# Reading the interface of a minibinder for Vibrio ribonuclease H

The starting design is an 84-residue minibinder that lays two helices against ribonuclease H from Vibrio.

Target sequence: MNTQLQTTHLLHNAQHPLSIYCDGSAPDNQHGCLQGGVGIAVYDALGQCVYEYSSSVRRTGGVTSQRAELLALIIALLVAGEGDNVFSDSQYCVRGFNEWLDSWKRNAWRNSSKKPVANQDLWMLIDELKAIRPRVSVEHVAGHSGIKGNEHSDRLATQAAVDSKQTLS

Starting binder sequence: DDDDDDRWRIRRRFTLRDDDDDDDRELIFDVTIPKPKGDPRIPIRELVRRLLEMFKRYGLDKDEAIQILEQFLDFLEELEEEQR

In silico complex, binder last:
Amino acid sequence: MNTQLQTTHLLHNAQHPLSIYCDGSAPDNQHGCLQGGVGIAVYDALGQCVYEYSSSVRRTGGVTSQRAELLALIIALLVAGEGDNVFSDSQYCVRGFNEWLDSWKRNAWRNSSKKPVANQDLWMLIDELKAIRPRVSVEHVAGHSGIKGNEHSDRLATQAAVDSKQTLS
Amino acid sequence: DDDDDDRWRIRRRFTLRDDDDDDDRELIFDVTIPKPKGDPRIPIRELVRRLLEMFKRYGLDKDEAIQILEQFLDFLEELEEEQR
Repeated sequence: MNTQLQTTHLLHNAQHPLSIYCDGSAPDNQHGCLQGGVGIAVYDALGQCVYEYSSSVRRTGGVTSQRAELLALIIALLVAGEGDNVFSDSQYCVRGFNEWLDSWKRNAWRNSSKKPVANQDLWMLIDELKAIRPRVSVEHVAGHSGIKGNEHSDRLATQAAVDSKQTLS
Repeated sequence: DDDDDDRWRIRRRFTLRDDDDDDDRELIFDVTIPKPKGDPRIPIRELVRRLLEMFKRYGLDKDEAIQILEQFLDFLEELEEEQR
């Protein structure tokens, strides 16, 4: 079910950049396989939420917090229009996007130990999305610091990581 | 002359759910990619490029693209496990 907002048409052509908060959740679970979650919250320049998205993340090999954060970033980049600003509290996502991607590409996707870069599949997808919309920024926001958009995306991700049956209606 | 050994032949069915109680739409991801000489690894970058071309070809909106993306990532994980 859609939220109150049908947003697919507006994110490309916003007169003012949108602020897009993304968060991933991968809570440790002692009861067996658990789903992680992703949450996206989009705000206009007036501070109004104009779009939200959440989904559970399921993976046979398990979901790490880094991988959940990357998936959230990927979804934010899919939603973003040119010039939008994406915010993540994951230094891994922010530094990878801004500092490490170019080096990884030059080094044939090997880290400094000459091993394949972790989460290489997700990073290659991020690189292609970045090339499509090169003016989208990805910036760090401090977690748990009272920033409304970050708390909003965190709630969405955490709730989605809880059993998917709670997303009905 | 190992024709199968010089190509990646990758086929996966993805399901696109519609909330309107219509039947689910199925999309076929079906690609054949030449293997790089001397590199047995899965060509993740080319698969990603083909996925993005599929989004454009089918005219997927962002919610639809997210659904397919999640299934594609599960598929990549399966391929990597099979290679090990």

All structures and binding effects described here come from computation rather than measurement.

The binder's helix 1 rests I44, V48 and L52 along the target helix running from D121 to I132. Beside them, binder R45 forms salt bridges with target D127 and E128, and binder R49 pairs with E128 as well. On helix 2, binder I66, L69 and L73 meet a largely hydrophobic surface made of target Y53, I74, I75 and L122, with binder K62, D63, E70 and E77 adding polar contacts. Each mutant is made from the running best and compared with it.

## 1. L69A

Would you expect L69A to help this binder engage the target? No, it is predicted to hinder engagement.

Binder L69, in helix 2, lies against target I74. With alanine there, the binder cannot be placed reliably, so the new contacts are unknown. A methyl group is probably too short to fill the hydrophobic space that leucine occupies. L69 stays.

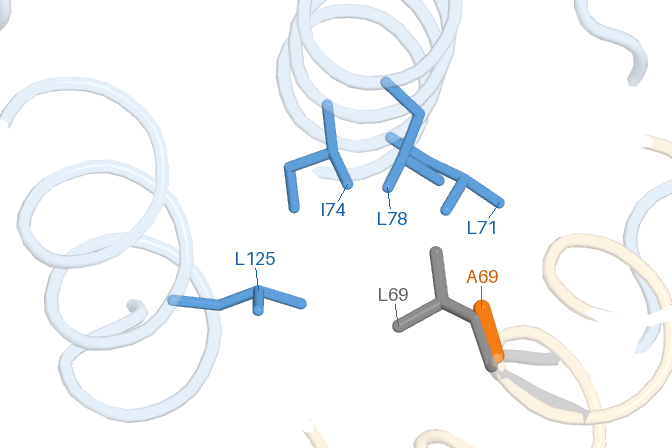
L69A laid onto the earlier pose, with the old side chain gray, the new one orange, and target L71, I74, L78 and L125 blue. Dashes in these pictures mark polar contacts in a single prediction; some don't hold up in repeat predictions, and the text doesn't count them.

## 2. E77V

Does E77V do anything to binding at all? Yes, it weakens predicted binding.

Binder E77, farther along helix 2, rests against R59 in a target loop and forms a salt bridge with it. Valine cannot supply that charge pairing, and its branched side chain also suits helices less well. Either could contribute, though the mutant's placement is too uncertain to tell. The mutation is dropped.

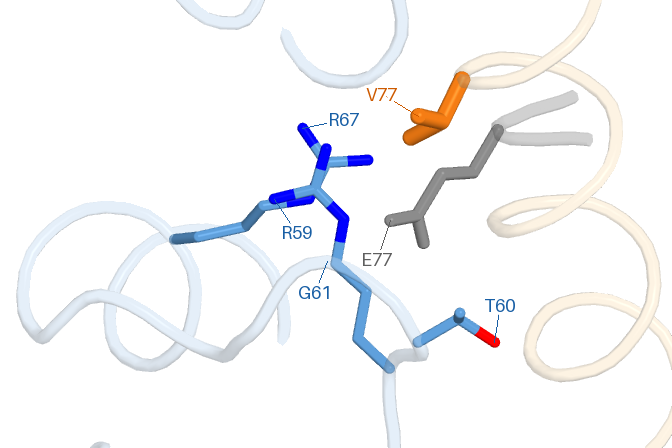
E77V laid onto the earlier pose, with target R59, T60, G61 and R67.

## 3. D19E

Where does the D19E mutant stand relative to the running best? About level with it in predicted binding.

Binder position 19 sits in a loop and makes no lasting contact with the target as either residue. Lengthening an acidic side chain by one carbon there seems to matter little, and D19 is retained.

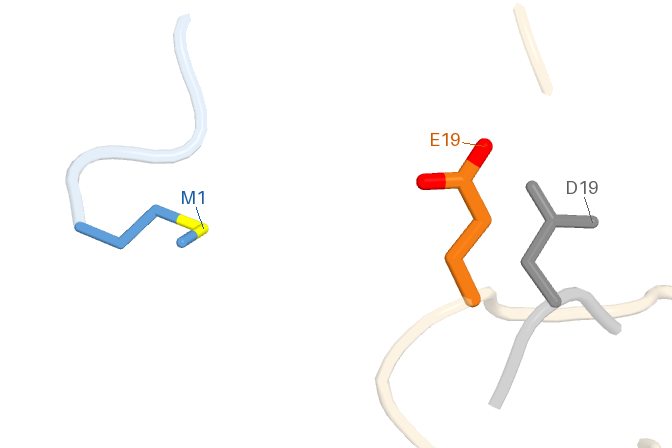
Close-up of D19E with target M1.

## 4. R45Y+R49K

Should R45Y+R49K help the binder engage the target? No, it is expected to hinder engagement severely.

In helix 1, binder R45 touches target M124 and bridges to D127 and E128, while binder R49 also bridges to E128. The mutant has no dependable pose. Tyrosine removes a positive charge, and lysine keeps one but lacks arginine's broad hydrogen-bonding group. Poorer pairing with the acidic patch is a reasonable inference, although the two effects cannot be separated. Both arginines stay.

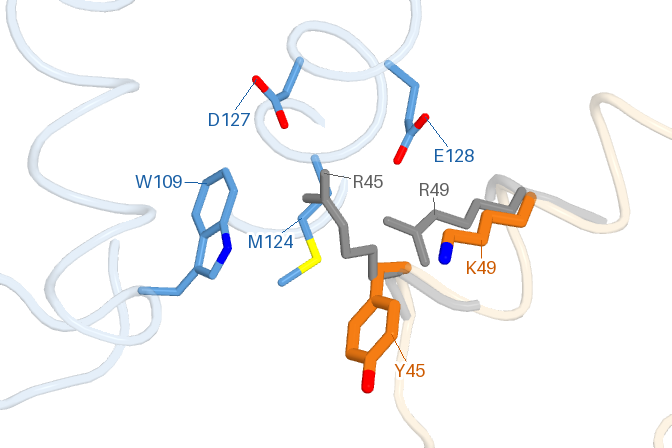
R45Y+R49K laid onto the earlier pose, with target W109, M124, D127 and E128.

## 5. R49G

Does R49G make any difference to binding? Yes, the prediction is for weaker binding.

Glycine removes the side chain with which binder R49 leans on target E128 and pairs with its charge, and the modelled pose becomes uncertain. This mutant shows that position 49 matters by itself, though glycine may also loosen helix 1. R49 is kept.

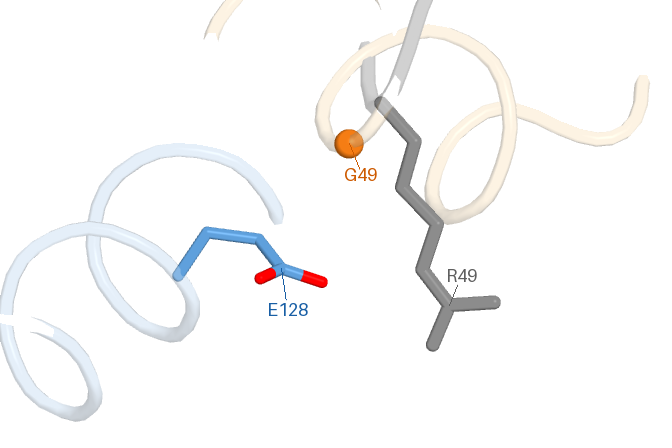
Close-up of R49G with target E128.

## 6. K62P+E77D

How does K62P+E77D compare with the running best? It comes out ahead in predicted binding.

In helix 2, binder K62 touches target V79 and hydrogen-bonds to the backbone of L78 and V79, but sits near the like charge of target R133. Proline keeps the V79 contact while giving up both the hydrogen bonding and the repulsion, and its ring is often well tolerated at the start of a helix. Binder D77 preserves the salt bridge to target R59, though it lies close to acidic target D121.

The pose shifts, and binder D74 also pairs with R59. Binder I44, D63 and E70 lose their contacts with target D121, Y51 and S55, respectively. Neither mutation can be credited alone, and both enter the running best.

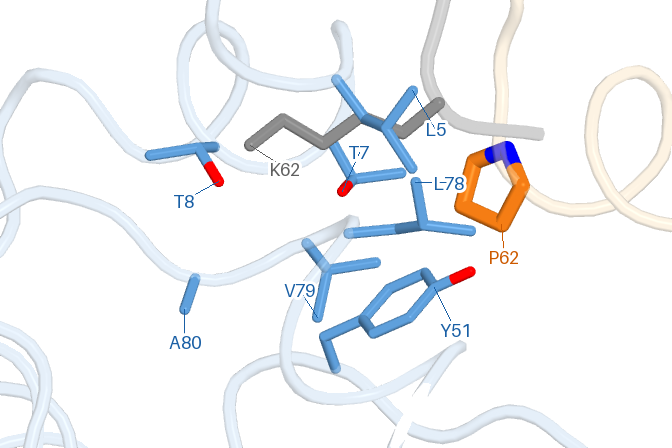
Close-up of K62P with target L5, T7, T8, Y51, L78, V79 and A80.

## 7. V48I

Would you expect V48I to improve engagement? Yes, the prediction says it should help.

Binder V48, in helix 1, contacts target L125 and E128. Isoleucine keeps these and reaches target M124 too, while binder I66 picks up target V57. The extra carbon probably fills the space against the target helix more completely without changing the side chain's hydrophobic character. I48 is carried forward.

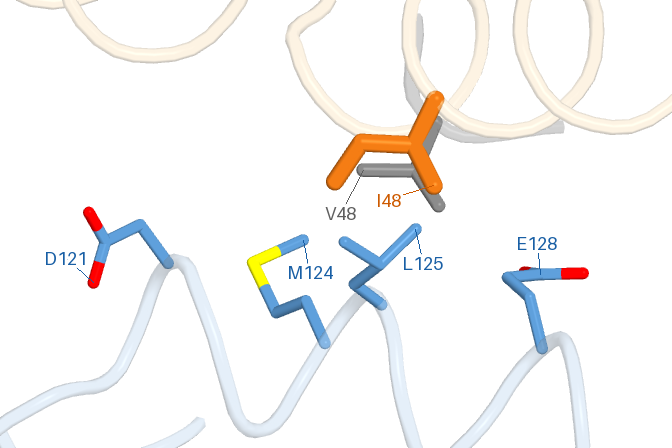
Close-up of V48I with target D121, M124, L125 and E128.

## 8. L69E+D77E

Does L69E+D77E affect binding at all? Yes, it greatly weakens predicted binding.

In the running best, binder L69 nestles against target L125 and binder D77 pairs with target R59. The mutant cannot be positioned with confidence. Glutamate at 77 formed that same salt bridge in the starting design, so suspicion falls mainly on burying a charge at 69. That reading fits L69A, but this pair does not prove it. Neither mutation is kept.

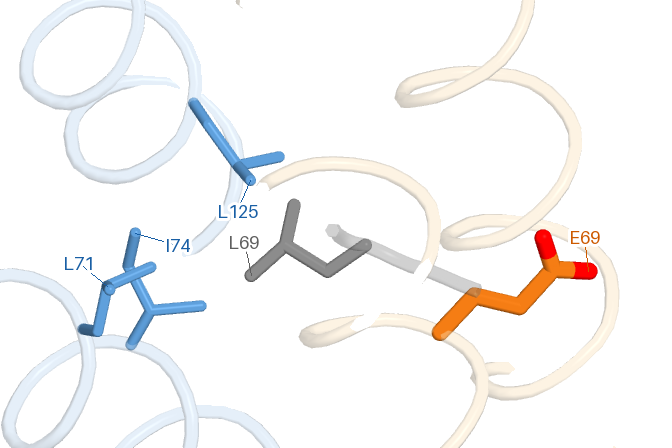
Close-up of L69E with target L71, I74 and L125.

## 9. E53K+P62K

Where does E53K+P62K stand against the running best? Behind it, according to the binding prediction.

Binder position 53, in helix 1, has no persistent target contact before or after. Binder P62, which now lies against target Y51 and Y53, gives way to a lysine touching target V79. As the pose shifts, binder D63 regains its hydrogen bond to target Y51, but binder L52, D63 and I66 lose their packing against target L129, Y53 and V57, respectively.

A preference for proline at 62 would fit both this mutant and K62P+E77D, yet neither isolates it. E53 and P62 stay.

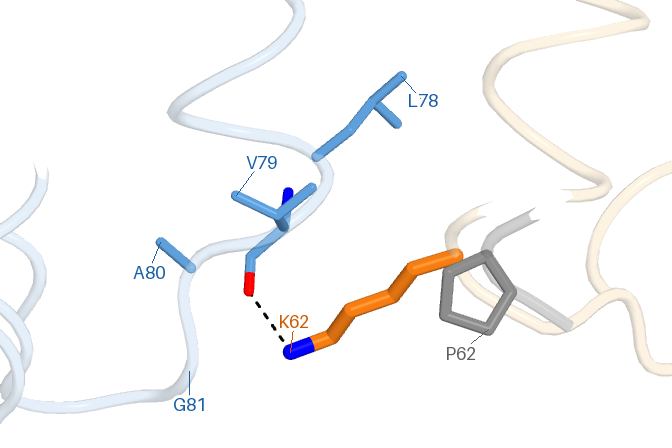
P62K with the old binder laid onto the new pose, showing target L78, V79, A80 and G81.

## 10. L51F

Is L51F likely to help the binder engage? No, it is predicted to get in the way.

Binder position 51 is in helix 1, but neither leucine nor phenylalanine there touches the target consistently. The contacts therefore do not explain the result, though the larger ring might disturb the binder's own packing. L51 remains.

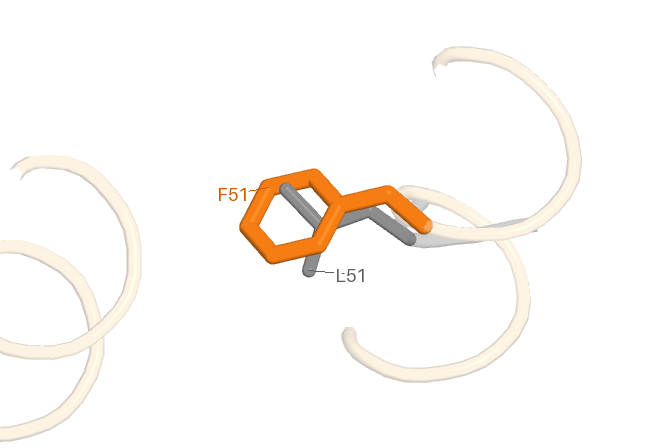
Close-up of L51F, with no target residue near enough to be drawn.

## 11. E70F

Does E70F change binding? Yes, it strengthens binding in the prediction.

Binder E70, in helix 2, rests on target V57 and hydrogen-bonds to the backbone of target R58. Phenylalanine trades that bond for broader contact with target S55, V57, L71 and I75. This mostly nonpolar patch, where a strand meets a helix, plausibly suits an aromatic ring better than a carboxylate.

The pose shifts, with binder P62 and D63 leaving target Y53 and binder I66 leaving V57. Despite those losses, F70 joins the running best.

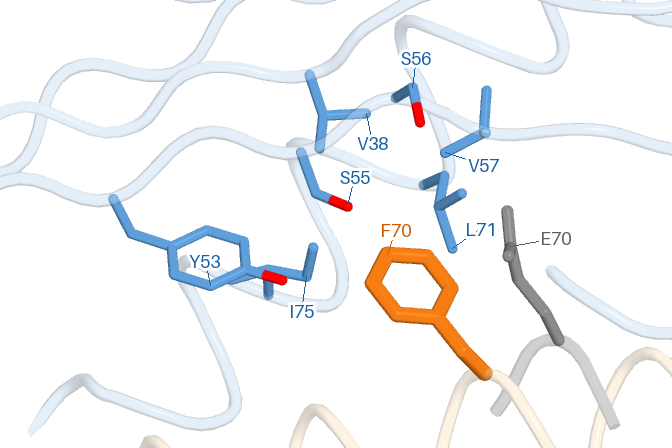
Close-up of E70F with target V38, Y53, S55, S56, V57, L71 and I75.

## 12. D74L

How does D74L rank beside the running best? It falls behind in predicted binding.

Binder position 74, in helix 2, only grazes target R58 as either aspartate or leucine, so direct contacts say little about the decline. An acid may simply be better suited to the neighborhood of target R58 and R59, as its earlier salt bridge with R59 suggests. D74 is retained.

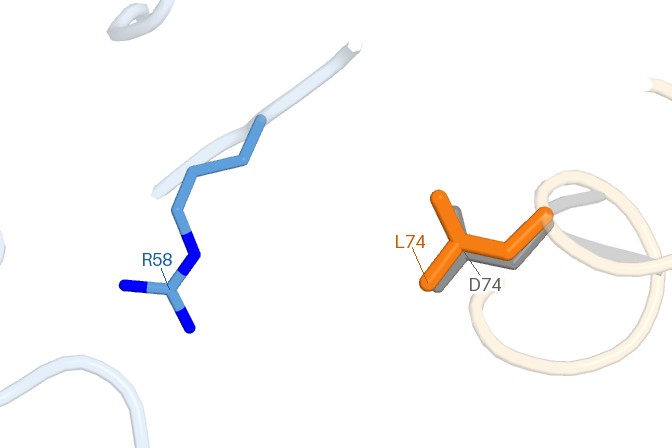
Close-up of D74L with target R58.

## 13. R49E+I66A

Would you expect R49E+I66A to aid engagement? No, the model has it hindering engagement badly.

Binder R49 in helix 1 pairs with target E128, and binder I66 in helix 2 sits against target Y53 and I75. Neither replacement holds a stable contact, and the binder adopts a different pose. Glutamate would face a like charge in the old arrangement, while alanine would leave hydrophobic space empty. With both helices altered at once, each mutation's share is unknown. Both are discarded.

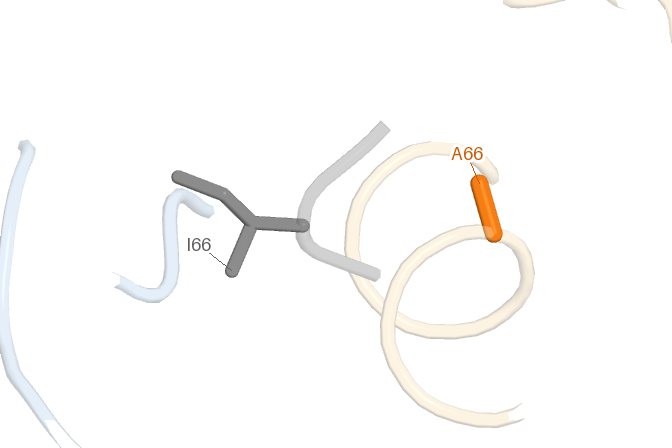
I66A with the old binder laid onto the new pose and no target residue near enough to be drawn.

## 14. I10P+A65Q

Does I10P+A65Q do anything to binding? Yes, it is computed to strengthen it.

Binder position 10 lies in a loop and has no regular target contact as either residue. In helix 2, binder A65 also lacks one, but the longer glutamine reaches target L78. Meanwhile, binder L52 loses target L129, and binder F55 loses L78.

Glutamine can lay its methylene groups against leucine while leaving its amide exposed, which could account for the gain. Proline might also contribute by stiffening the loop, so the credit stays with the pair. Both are carried forward.

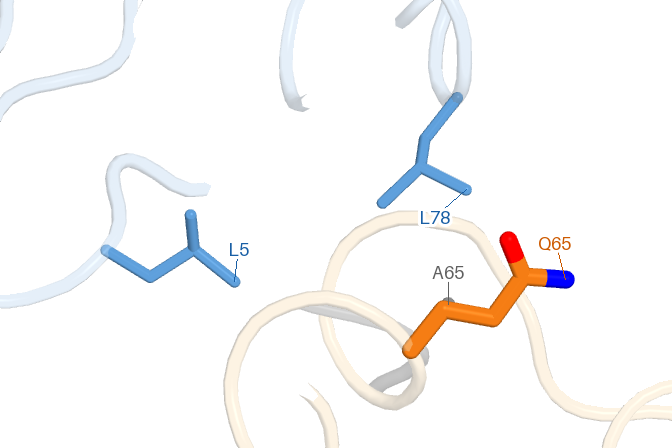
Close-up of A65Q with target L5 and L78.

## 15. I44W

Where does I44W stand relative to the running best? Far behind it in predicted binding.

Binder I44, in helix 1, fits against target D121 and M124. Tryptophan keeps no reliable contact, the pose shifts, and binder L52 comes away from target E128. The bulky ring system probably cannot fit where isoleucine does, unsettling the helix's seating. I44 stays.

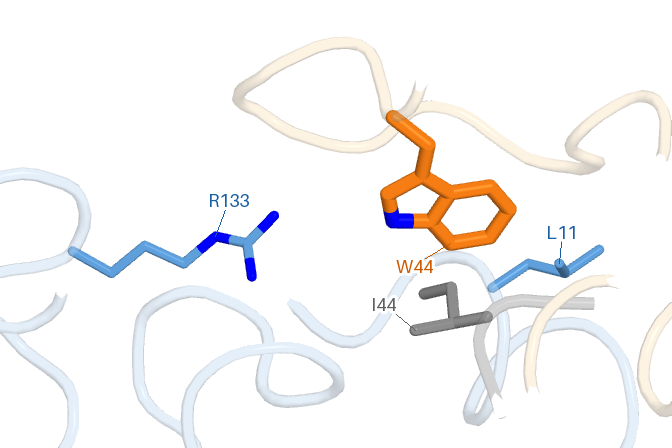
I44W with the old binder laid onto the new pose, showing target L11 and R133.

## 16. L16V

Should L16V help this binder engage the target? No, predicted engagement seems essentially unaffected.

Binder position 16 belongs to the first strand, and neither side chain makes sustained contact with the target. A modest hydrophobic trim there appears to be tolerated, and L16 is kept.

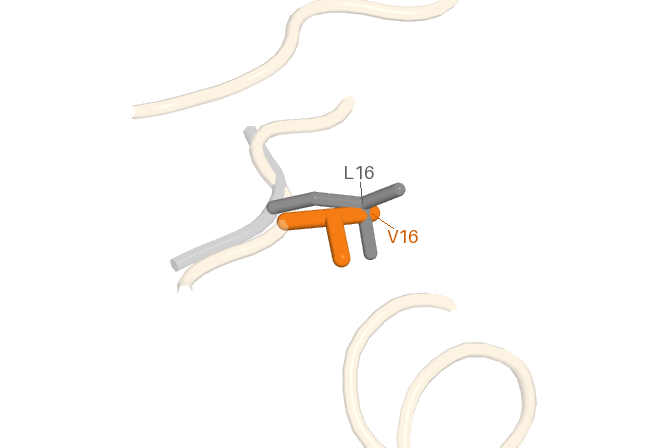
Close-up of L16V, with no target residue near enough to be drawn.

## What this target favors

The best design overall is the one reached in mutant 14, carrying I10P+V48I+K62P+A65Q+E70F+E77D. Its predicted binding is far better than that of the starting design, and its interface is modelled with confidence.

Final binder sequence: DDDDDDRWRPRRRFTLRDDDDDDDRELIFDVTIPKPKGDPRIPIRELIRRLLEMFKRYGLDPDEQIQILFQFLDFLDELEEEQR

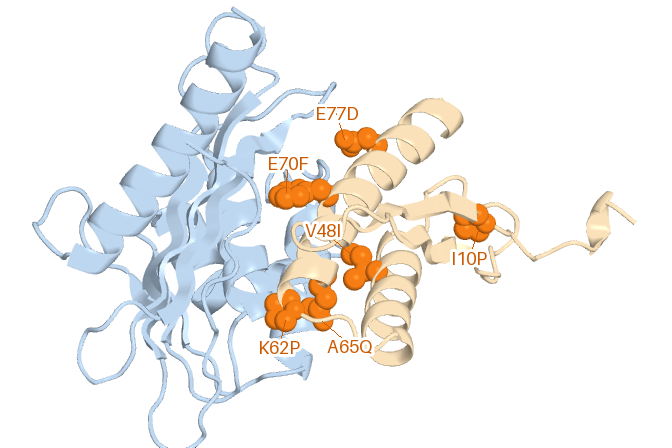
The whole final complex, with the target pale blue, the binder pale orange, and side chains that differ from the start as orange spheres.

On helix 1, the predictions favor well-fitted aliphatic side chains beside positive charges. Binder I44 and I48 cover the target surface around M124 and L125, with isoleucine preferred to tryptophan at 44 and to valine at 48. Binder R45 and R49 complement target D127 and E128, although only R49 is tested alone.

On helix 2, they favor a hydrophobic face with polar edges. Binder I66, L69 and the untested L73 meet target Y53, I75, I74 and L122. Phenylalanine is preferred to glutamate at binder position 70, although in the final model its steady contact narrows to target S55. Binder P62 and Q65 lie against target V79 and L78, each supported only by paired mutations. At the other end, an acid at binder position 77 pairs with target R59, and aspartate is preferred to leucine at binder position 74.

The predictions argue against shrinking or charging binder L69, crowding position 44, removing the arginines that face the acidic patch, or replacing the acids at 74 and 77 with hydrophobic residues. Conservative changes away from the interface, at binder positions 16 and 19, make little difference, but L51F shows that even a residue without target contacts can carry a predicted cost.